The surface this binder covers is broad and largely hydrophobic: two beta strands, the helices that flank them, and a scattering of charged side chains. It belongs to a Streptomyces protein of the haloacid dehalogenase superfamily (subfamily IA, variant 3), and the sequence here may be just one domain. The binder, a 93-residue miniprotein, lays its sixth strand between the two target strands and pairs with both.

Target sequence: MPFALVSASPRSVVDAVVAGSLAGVDFAFTLSADDTVRTKPHPDPYRTAAERFAADPAACVAVEDSPDGTASADAAGCAVLVVPSLLPVAPGRGRTFARSLEEVDLGVLSDCLRRP

Starting binder: SDIRVPETVTIADADGRIYRGDGILTLTEDGTVGRITVILANVDDPDDEDDDILFTMRIKPSPDNEFLIALIRFLRQGEEIGSFSAMFFPPPN

Structure prediction before any mutation:
Amino acid sequence: MPFALVSASPRSVVDAVVAGSLAGVDFAFTLSADDTVRTKPHPDPYRTAAERFAADPAACVAVEDSPDGTASADAAGCAVLVVPSLLPVAPGRGRTFARSLEEVDLGVLSDCLRRP
Amino acid sequence: SDIRVPETVTIADADGRIYRGDGILTLTEDGTVGRITVILANVDDPDDEDDDILFTMRIKPSPDNEFLIALIRFLRQGEEIGSFSAMFFPPPN
């Protein structure tokens, strides 16, 4: 399963995290706030990520913990797995919730895909 | 019980200011889920606590690197100033 990092942070911050805390992770690509005209909660970051995968957004799953990130992915047409952190996230169509990352595996990710 | 690992986190903001802090990465007993919370101070002005950045990360690697989930947030005085999340694309049939 190809995966990417989608960030509302500047490129310098993204690069520092990828070289440090996430060293050795094989992302297909990373997107920073500098890579799109508008950032979360606008759909641009996730729409751009789906385009980079050459994929329909509806075939993609975003994993998010925030209202702005969830809104961004939802507006782009992606399925969203929400693992809330500090701020509450409203439920909605296309949004699946997990209480912790311990609940998440490939089956859960696959089951998040948007359904009629 | 959880596994605890010391970690140092360093970032640079868009203006080139460096923030650094030490924390403890806590892994679940089976090592499959990790989390860390670190207060990052401006290395040039570490006593200015109003400039501190709260860095949080929750991470789940998978066996054989089939996926990775990283949920990262940056906050200053409770306000989000940056975030990271993952996007996944199912493999073709």

Every structure and outcome here is a computational prediction, and none has been measured. Each trial makes one or two swaps in the best design so far and is compared with it.

## Trial 1: Positions 73 and 89

Swapping R to N at position 73 and F to M at position 89 scores below the starting design. Binder R73 forms a salt bridge with target D65, which asparagine reduces to a hydrogen bond. In the loop after the sixth strand, methionine keeps the ring's contacts with target F53 and A55 but loses its packing against P2 and A59. Either change could be responsible, and neither is kept.

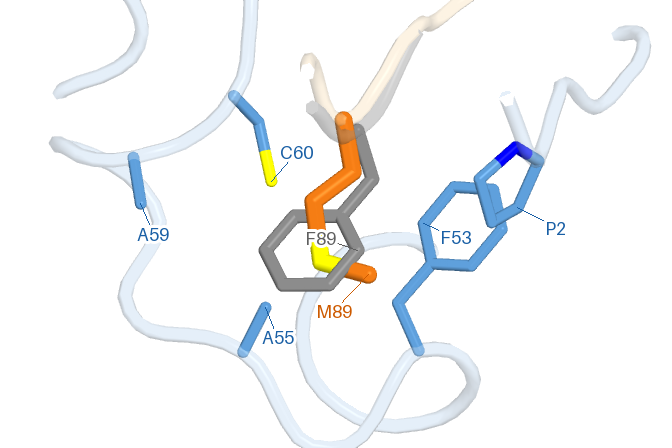
F to M at position 89, with the old side chain in gray, the new one in orange, and target P2, F53, A55, A59 and C60 in blue. Dashes in these pictures mark polar contacts in a single prediction; the text follows the consensus of the predictions, so the two can differ.

## Trial 2: Positions 88 and 89

F to L at position 88 and F to L at position 89 bring a large predicted gain. Both leucines preserve the backbone hydrogen bonds, to target V61 and P2 respectively. Binder L88 still sits against target M1, F3 and L109 but gives up V63, while binder L89 gives up target F53.

Smaller hydrophobic side chains may let the end of the strand settle more comfortably, though the contacts alone don't explain so large a gain. Both swaps carry forward.

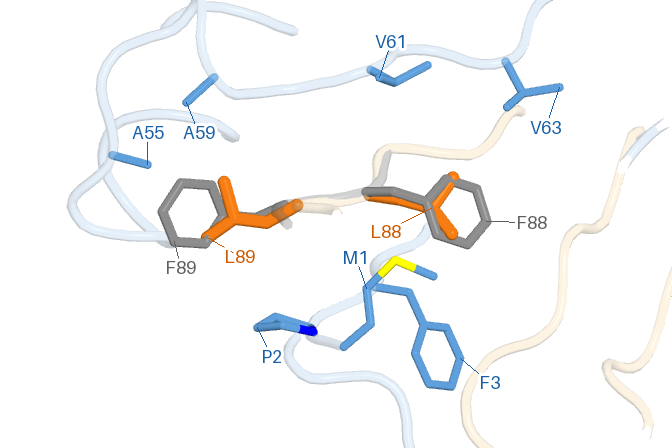
F to L at positions 88 and 89, with target M1, P2, F3, A55, A59, V61 and V63.

## Trial 3: Position 60

With K to L at position 60, the variant scores far below the best design so far. This lysine, on the binder's fourth strand, rests against target L101 and donates hydrogen bonds to the backbone of L101 and V104. A leucine side chain cannot make those bonds, so the loss plausibly reflects a missing polar anchor. The variant cannot be placed reliably on the target, however, so its contacts are unknown. Lysine stays.

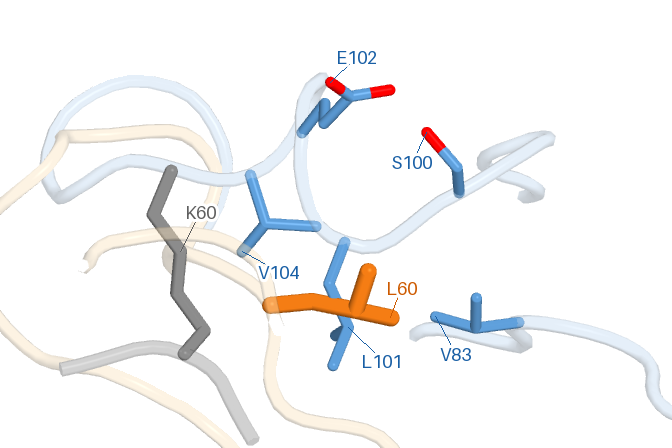
K to L at position 60, overlaid on the earlier design's pose, with target V83, S100, L101, E102 and V104.

## Trial 4: Positions 12 and 58

A to V at position 12 and R to M at position 58 give a predicted loss. Binder R58, also on the fourth strand, forms a salt bridge with target D65 and hydrogen bonds to the backbone of V83 and P84. Uncharged methionine only grazes that site. On the first strand, valine loses the backbone bonds that alanine makes with target S12 and V13. Both swaps remove polar contacts, so neither can take sole blame, and both are dropped.

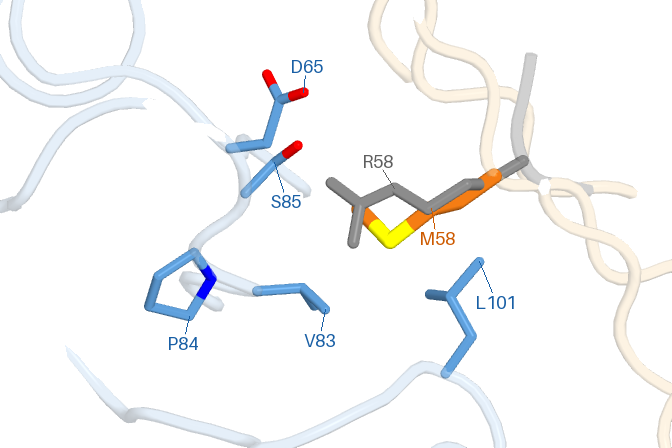
R to M at position 58, with target D65, V83, P84, S85 and L101.

## Trial 5: Position 68

Changing L to F at position 68 scores above the best design so far. From the binder's fifth strand, leucine reaches only target V25, whereas phenylalanine spans F3, L22, V25 and F27. The broad ring appears to fill a hydrophobic patch that leucine leaves partly uncovered. This swap is made alone, so it earns the credit, and it carries forward.

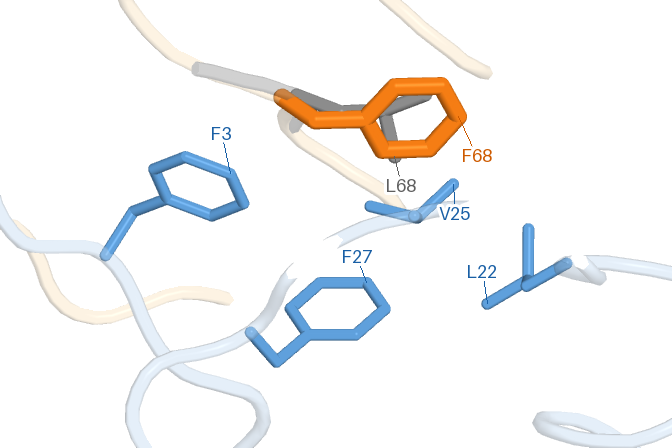
L to F at position 68, with target F3, L22, V25 and F27.

## Trial 6: Position 7

E to S at position 7 leaves the prediction about the same. The glutamate, on the first strand, only brushes target S21, and serine makes no lasting contact. There seems to be little at stake here, and the design keeps its glutamate.

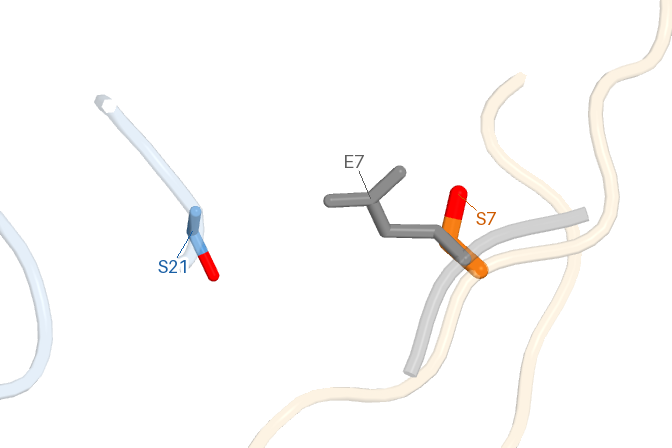
E to S at position 7, with target S21.

## Trial 7: Position 12

A to L at position 12 scores about level with the best design so far. Leucine retains the backbone hydrogen bonds to target S12 and V13 and adds some packing against S12. This suggests that the position works mainly through its backbone, with little to gain from extra bulk. Alanine stays.

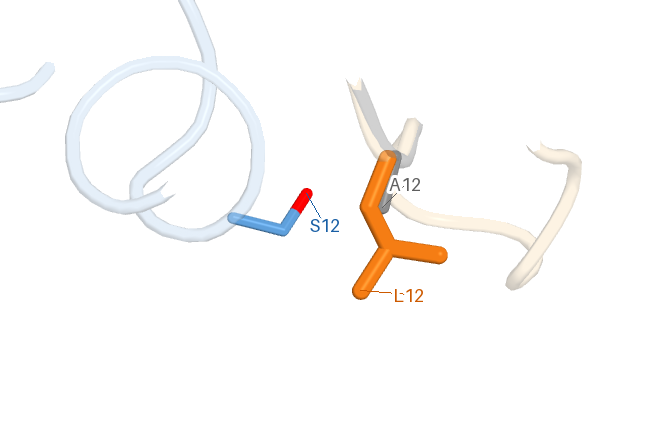
A to L at position 12, with target S12.

## Trial 8: Positions 87 and 89

Together, M to F at position 87 and L to N at position 89 make little predicted difference. Binder M87, on the sixth strand, occupies a pocket lined by target Y46, A49, A50, F53, C60 and C78. Phenylalanine reaches these plus V6, V61 and A62. Meanwhile, binder N89 loses the backbone pairing with target P2 and some hydrophobic contact, but bonds to the backbone of target A59.

The swaps may offset each other, or both may be neutral. Neither is adopted.

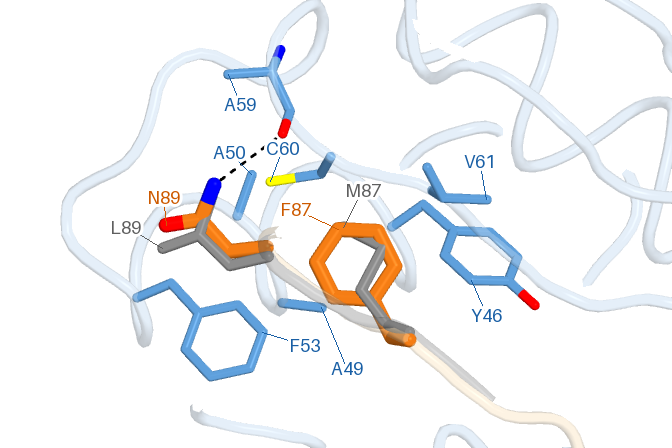
M to F at position 87 and L to N at position 89, with target Y46, A49, A50, F53, A59, C60 and V61.

## Trial 9: Positions 67 and 74

F to W at position 67 and F to L at position 74 yield a predicted gain. In the loop before the fifth strand, tryptophan keeps the contacts with target M1, D105 and L109 and adds F3. On the strand itself, leucine retains only a trace of the old ring's contact with target V13.

The larger indole covering more hydrophobic surface is a reasonable explanation, but no variant separates the two swaps. Both carry forward.

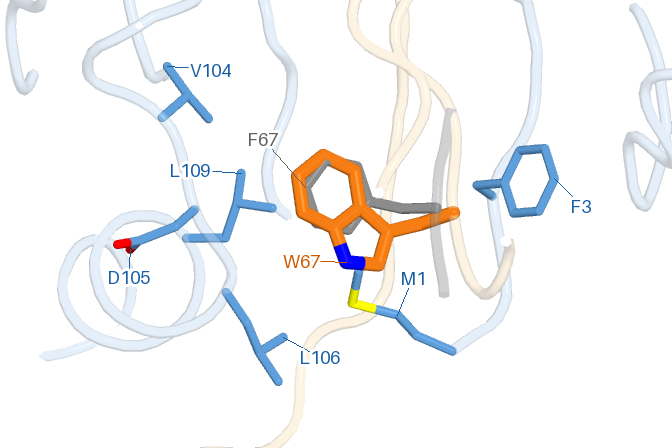
F to W at position 67, with target M1, F3, V104, D105, L106 and L109.

## Trial 10: Position 85

Swapping S to A at position 85 produces no clear change. The serine hydroxyl, on the sixth strand, hydrogen bonds with target K40, Y46 and E64. Alanine gives those up while keeping the backbone pairing with target V6 and the contact with E64. The hydroxyl's bonds may do little more than repay the cost of taking it out of water. Serine remains.

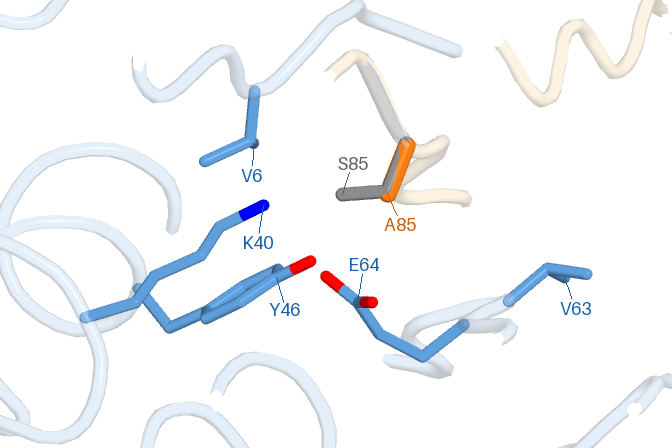
S to A at position 85, with target V6, K40, Y46, V63 and E64.

## Trial 11: Position 66

E to R at position 66 scores about the same as the best design so far. Either side chain at this loop position merely skims target M1 and F3, which probably explains why reversing the charge matters so little. The swap is not kept.

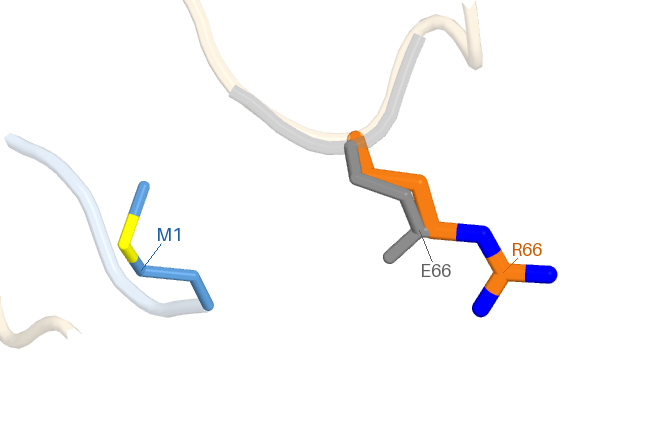
E to R at position 66, with target M1.

## Trial 12: Positions 68 and 91

F to L at position 68 and P to R at position 91 score below the best design so far. Leucine shrinks back to touching only target V25, undoing the swap from trial 5. In the binder's tail, arginine loses proline's contact with target L106 and its backbone bond to S110, and brings a positive charge near target R114.

Trial 5 suggests that losing the ring contributes, and charge repulsion may add to the cost. Both swaps are dropped.

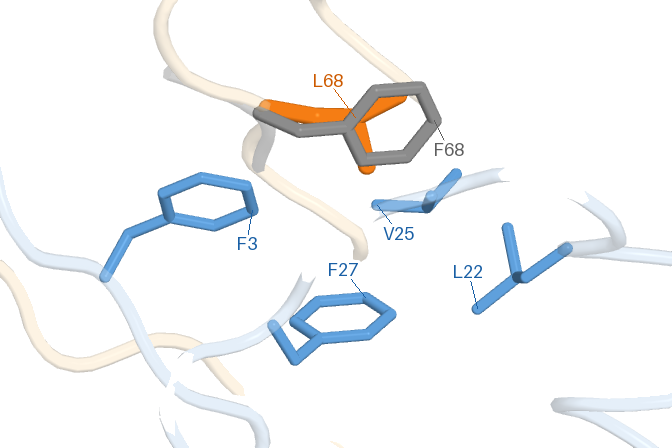
F to L at position 68, with target F3, L22, V25 and F27.

## Trial 13: Positions 60 and 89

K to W at position 60 and L to Y at position 89 bring a large predicted loss. Tryptophan lies against target L101 and V104 but lacks lysine's hydrogen bonds to their backbone. Tyrosine keeps leucine's contacts and adds target F53, although the binder's neighboring prolines lose contact with target L106, L109 and S110.

Given trial 3, the missing lysine is the likelier cause, but tyrosine may play a part. Neither swap is kept.

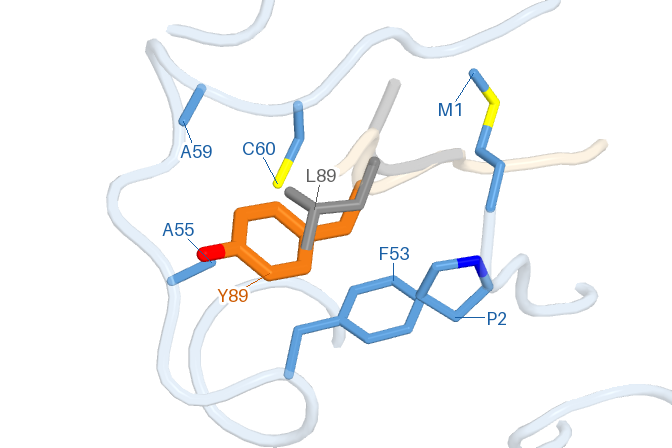
L to Y at position 89, with target M1, P2, F53, A55, A59 and C60.

## Trial 14: Positions 28 and 90

The variant with T to R at position 28 and P to S at position 90 scores below the best design so far. Arginine turns a simple loop contact with target E102 into a salt bridge. Serine gains a backbone bond to target A59 but gives up proline's fit against M1, V61, L109, S110 and L113. The new polar bonds may not make up for that mostly hydrophobic packing, though the swaps are not tested apart. Both are set aside.

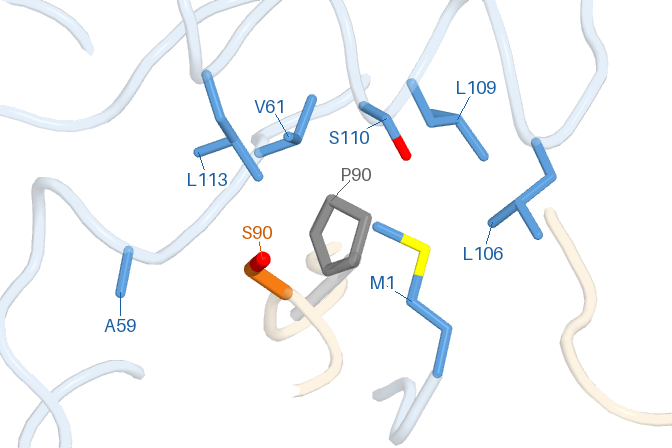
P to S at position 90, with target M1, A59, V61, L106, L109, S110 and L113.

## Trial 15: Positions 66 and 84

E to R at position 66 and F to M at position 84 leave the outcome essentially unchanged. Binder position 66 again sits at the fringe. On the sixth strand, methionine covers nearly the same ground as phenylalanine, keeping target L5, S7, V13, V14 and V17 and losing only S9. A flexible hydrophobic chain seems able to stand in for the ring here. Neither swap carries forward.

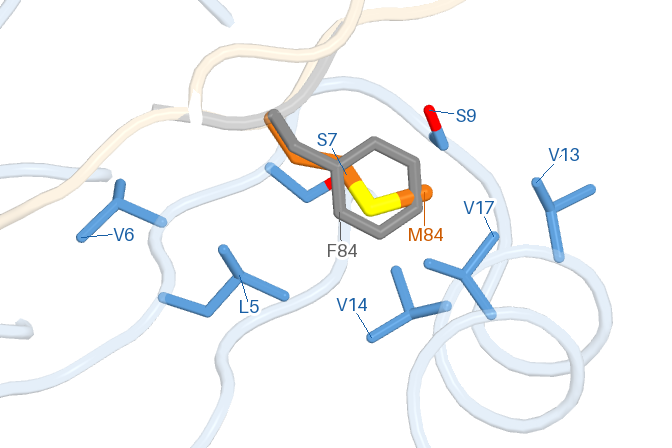
F to M at position 84, with target L5, V6, S7, S9, V13, V14 and V17.

## Trial 16: Positions 58 and 89

R to P at position 58 and L to S at position 89 score far below the best design so far. Proline removes the salt bridge to target D65 and the bonds to the backbone of V83 and P84, leaving a faint contact with L101. Lacking a backbone NH, it may also distort the binder's fourth strand. Serine keeps the backbone pairing with target P2 but trades leucine's packing against P2, A55, A59 and C60 for contact with F53. Both swaps could contribute, and both are dropped.

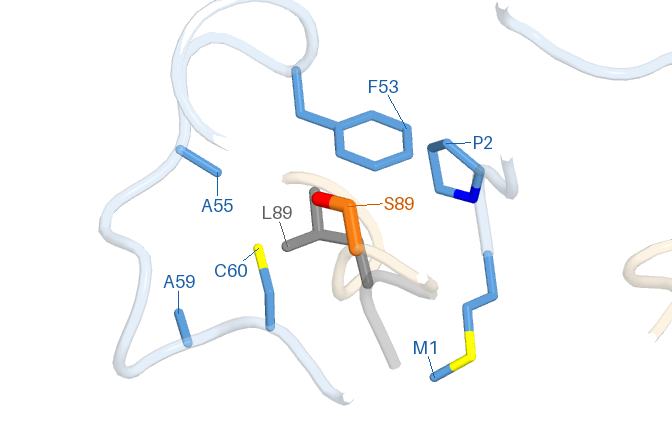
L to S at position 89, with target M1, P2, F53, A55, A59 and C60.

## The overall best design

The design from trial 9 ranks highest and scores far above the start. It carries F to W at position 67, L to F at position 68, and F to L at positions 74, 88 and 89, and its interface is modelled with confidence.

Final binder: SDIRVPETVTIADADGRIYRGDGILTLTEDGTVGRITVILANVDDPDDEDDDILFTMRIKPSPDNEWFIALIRLLRQGEEIGSFSAMLLPPPN

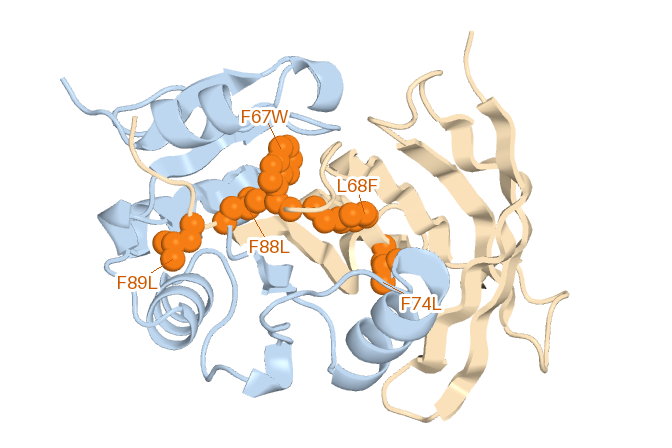
The whole final complex, with the target in pale blue, the binder in pale orange, and side chains that differ from the start as orange spheres.

## What this target wants

The predictions favor a binder whose positions 83 to 89 pair with the target's backbone and present hydrophobic side chains at 84, 87, 88 and 89. Phenylalanine and methionine both appear acceptable at 84 and 87, though each comparison includes a second swap. At 88 and 89, a pair of leucines is strongly favored over a pair of phenylalanines.

Around that strand, they favor phenylalanine at binder position 68 for the patch near target F3 and V25, and tryptophan at 67 together with leucine at 74. The clearest polar need is lysine at binder position 60, bonding to the target's backbone. Paired swaps also support keeping the binder's arginines at 58 and 73, both facing target D65, and its prolines at 90 and 91.

The swaps tried at binder positions 7, 66 and 85 matter little, as does leucine at 12. What the predictions disfavor is replacing the charged anchors with neutral side chains, or giving up hydrophobic coverage at position 68 and along the tail.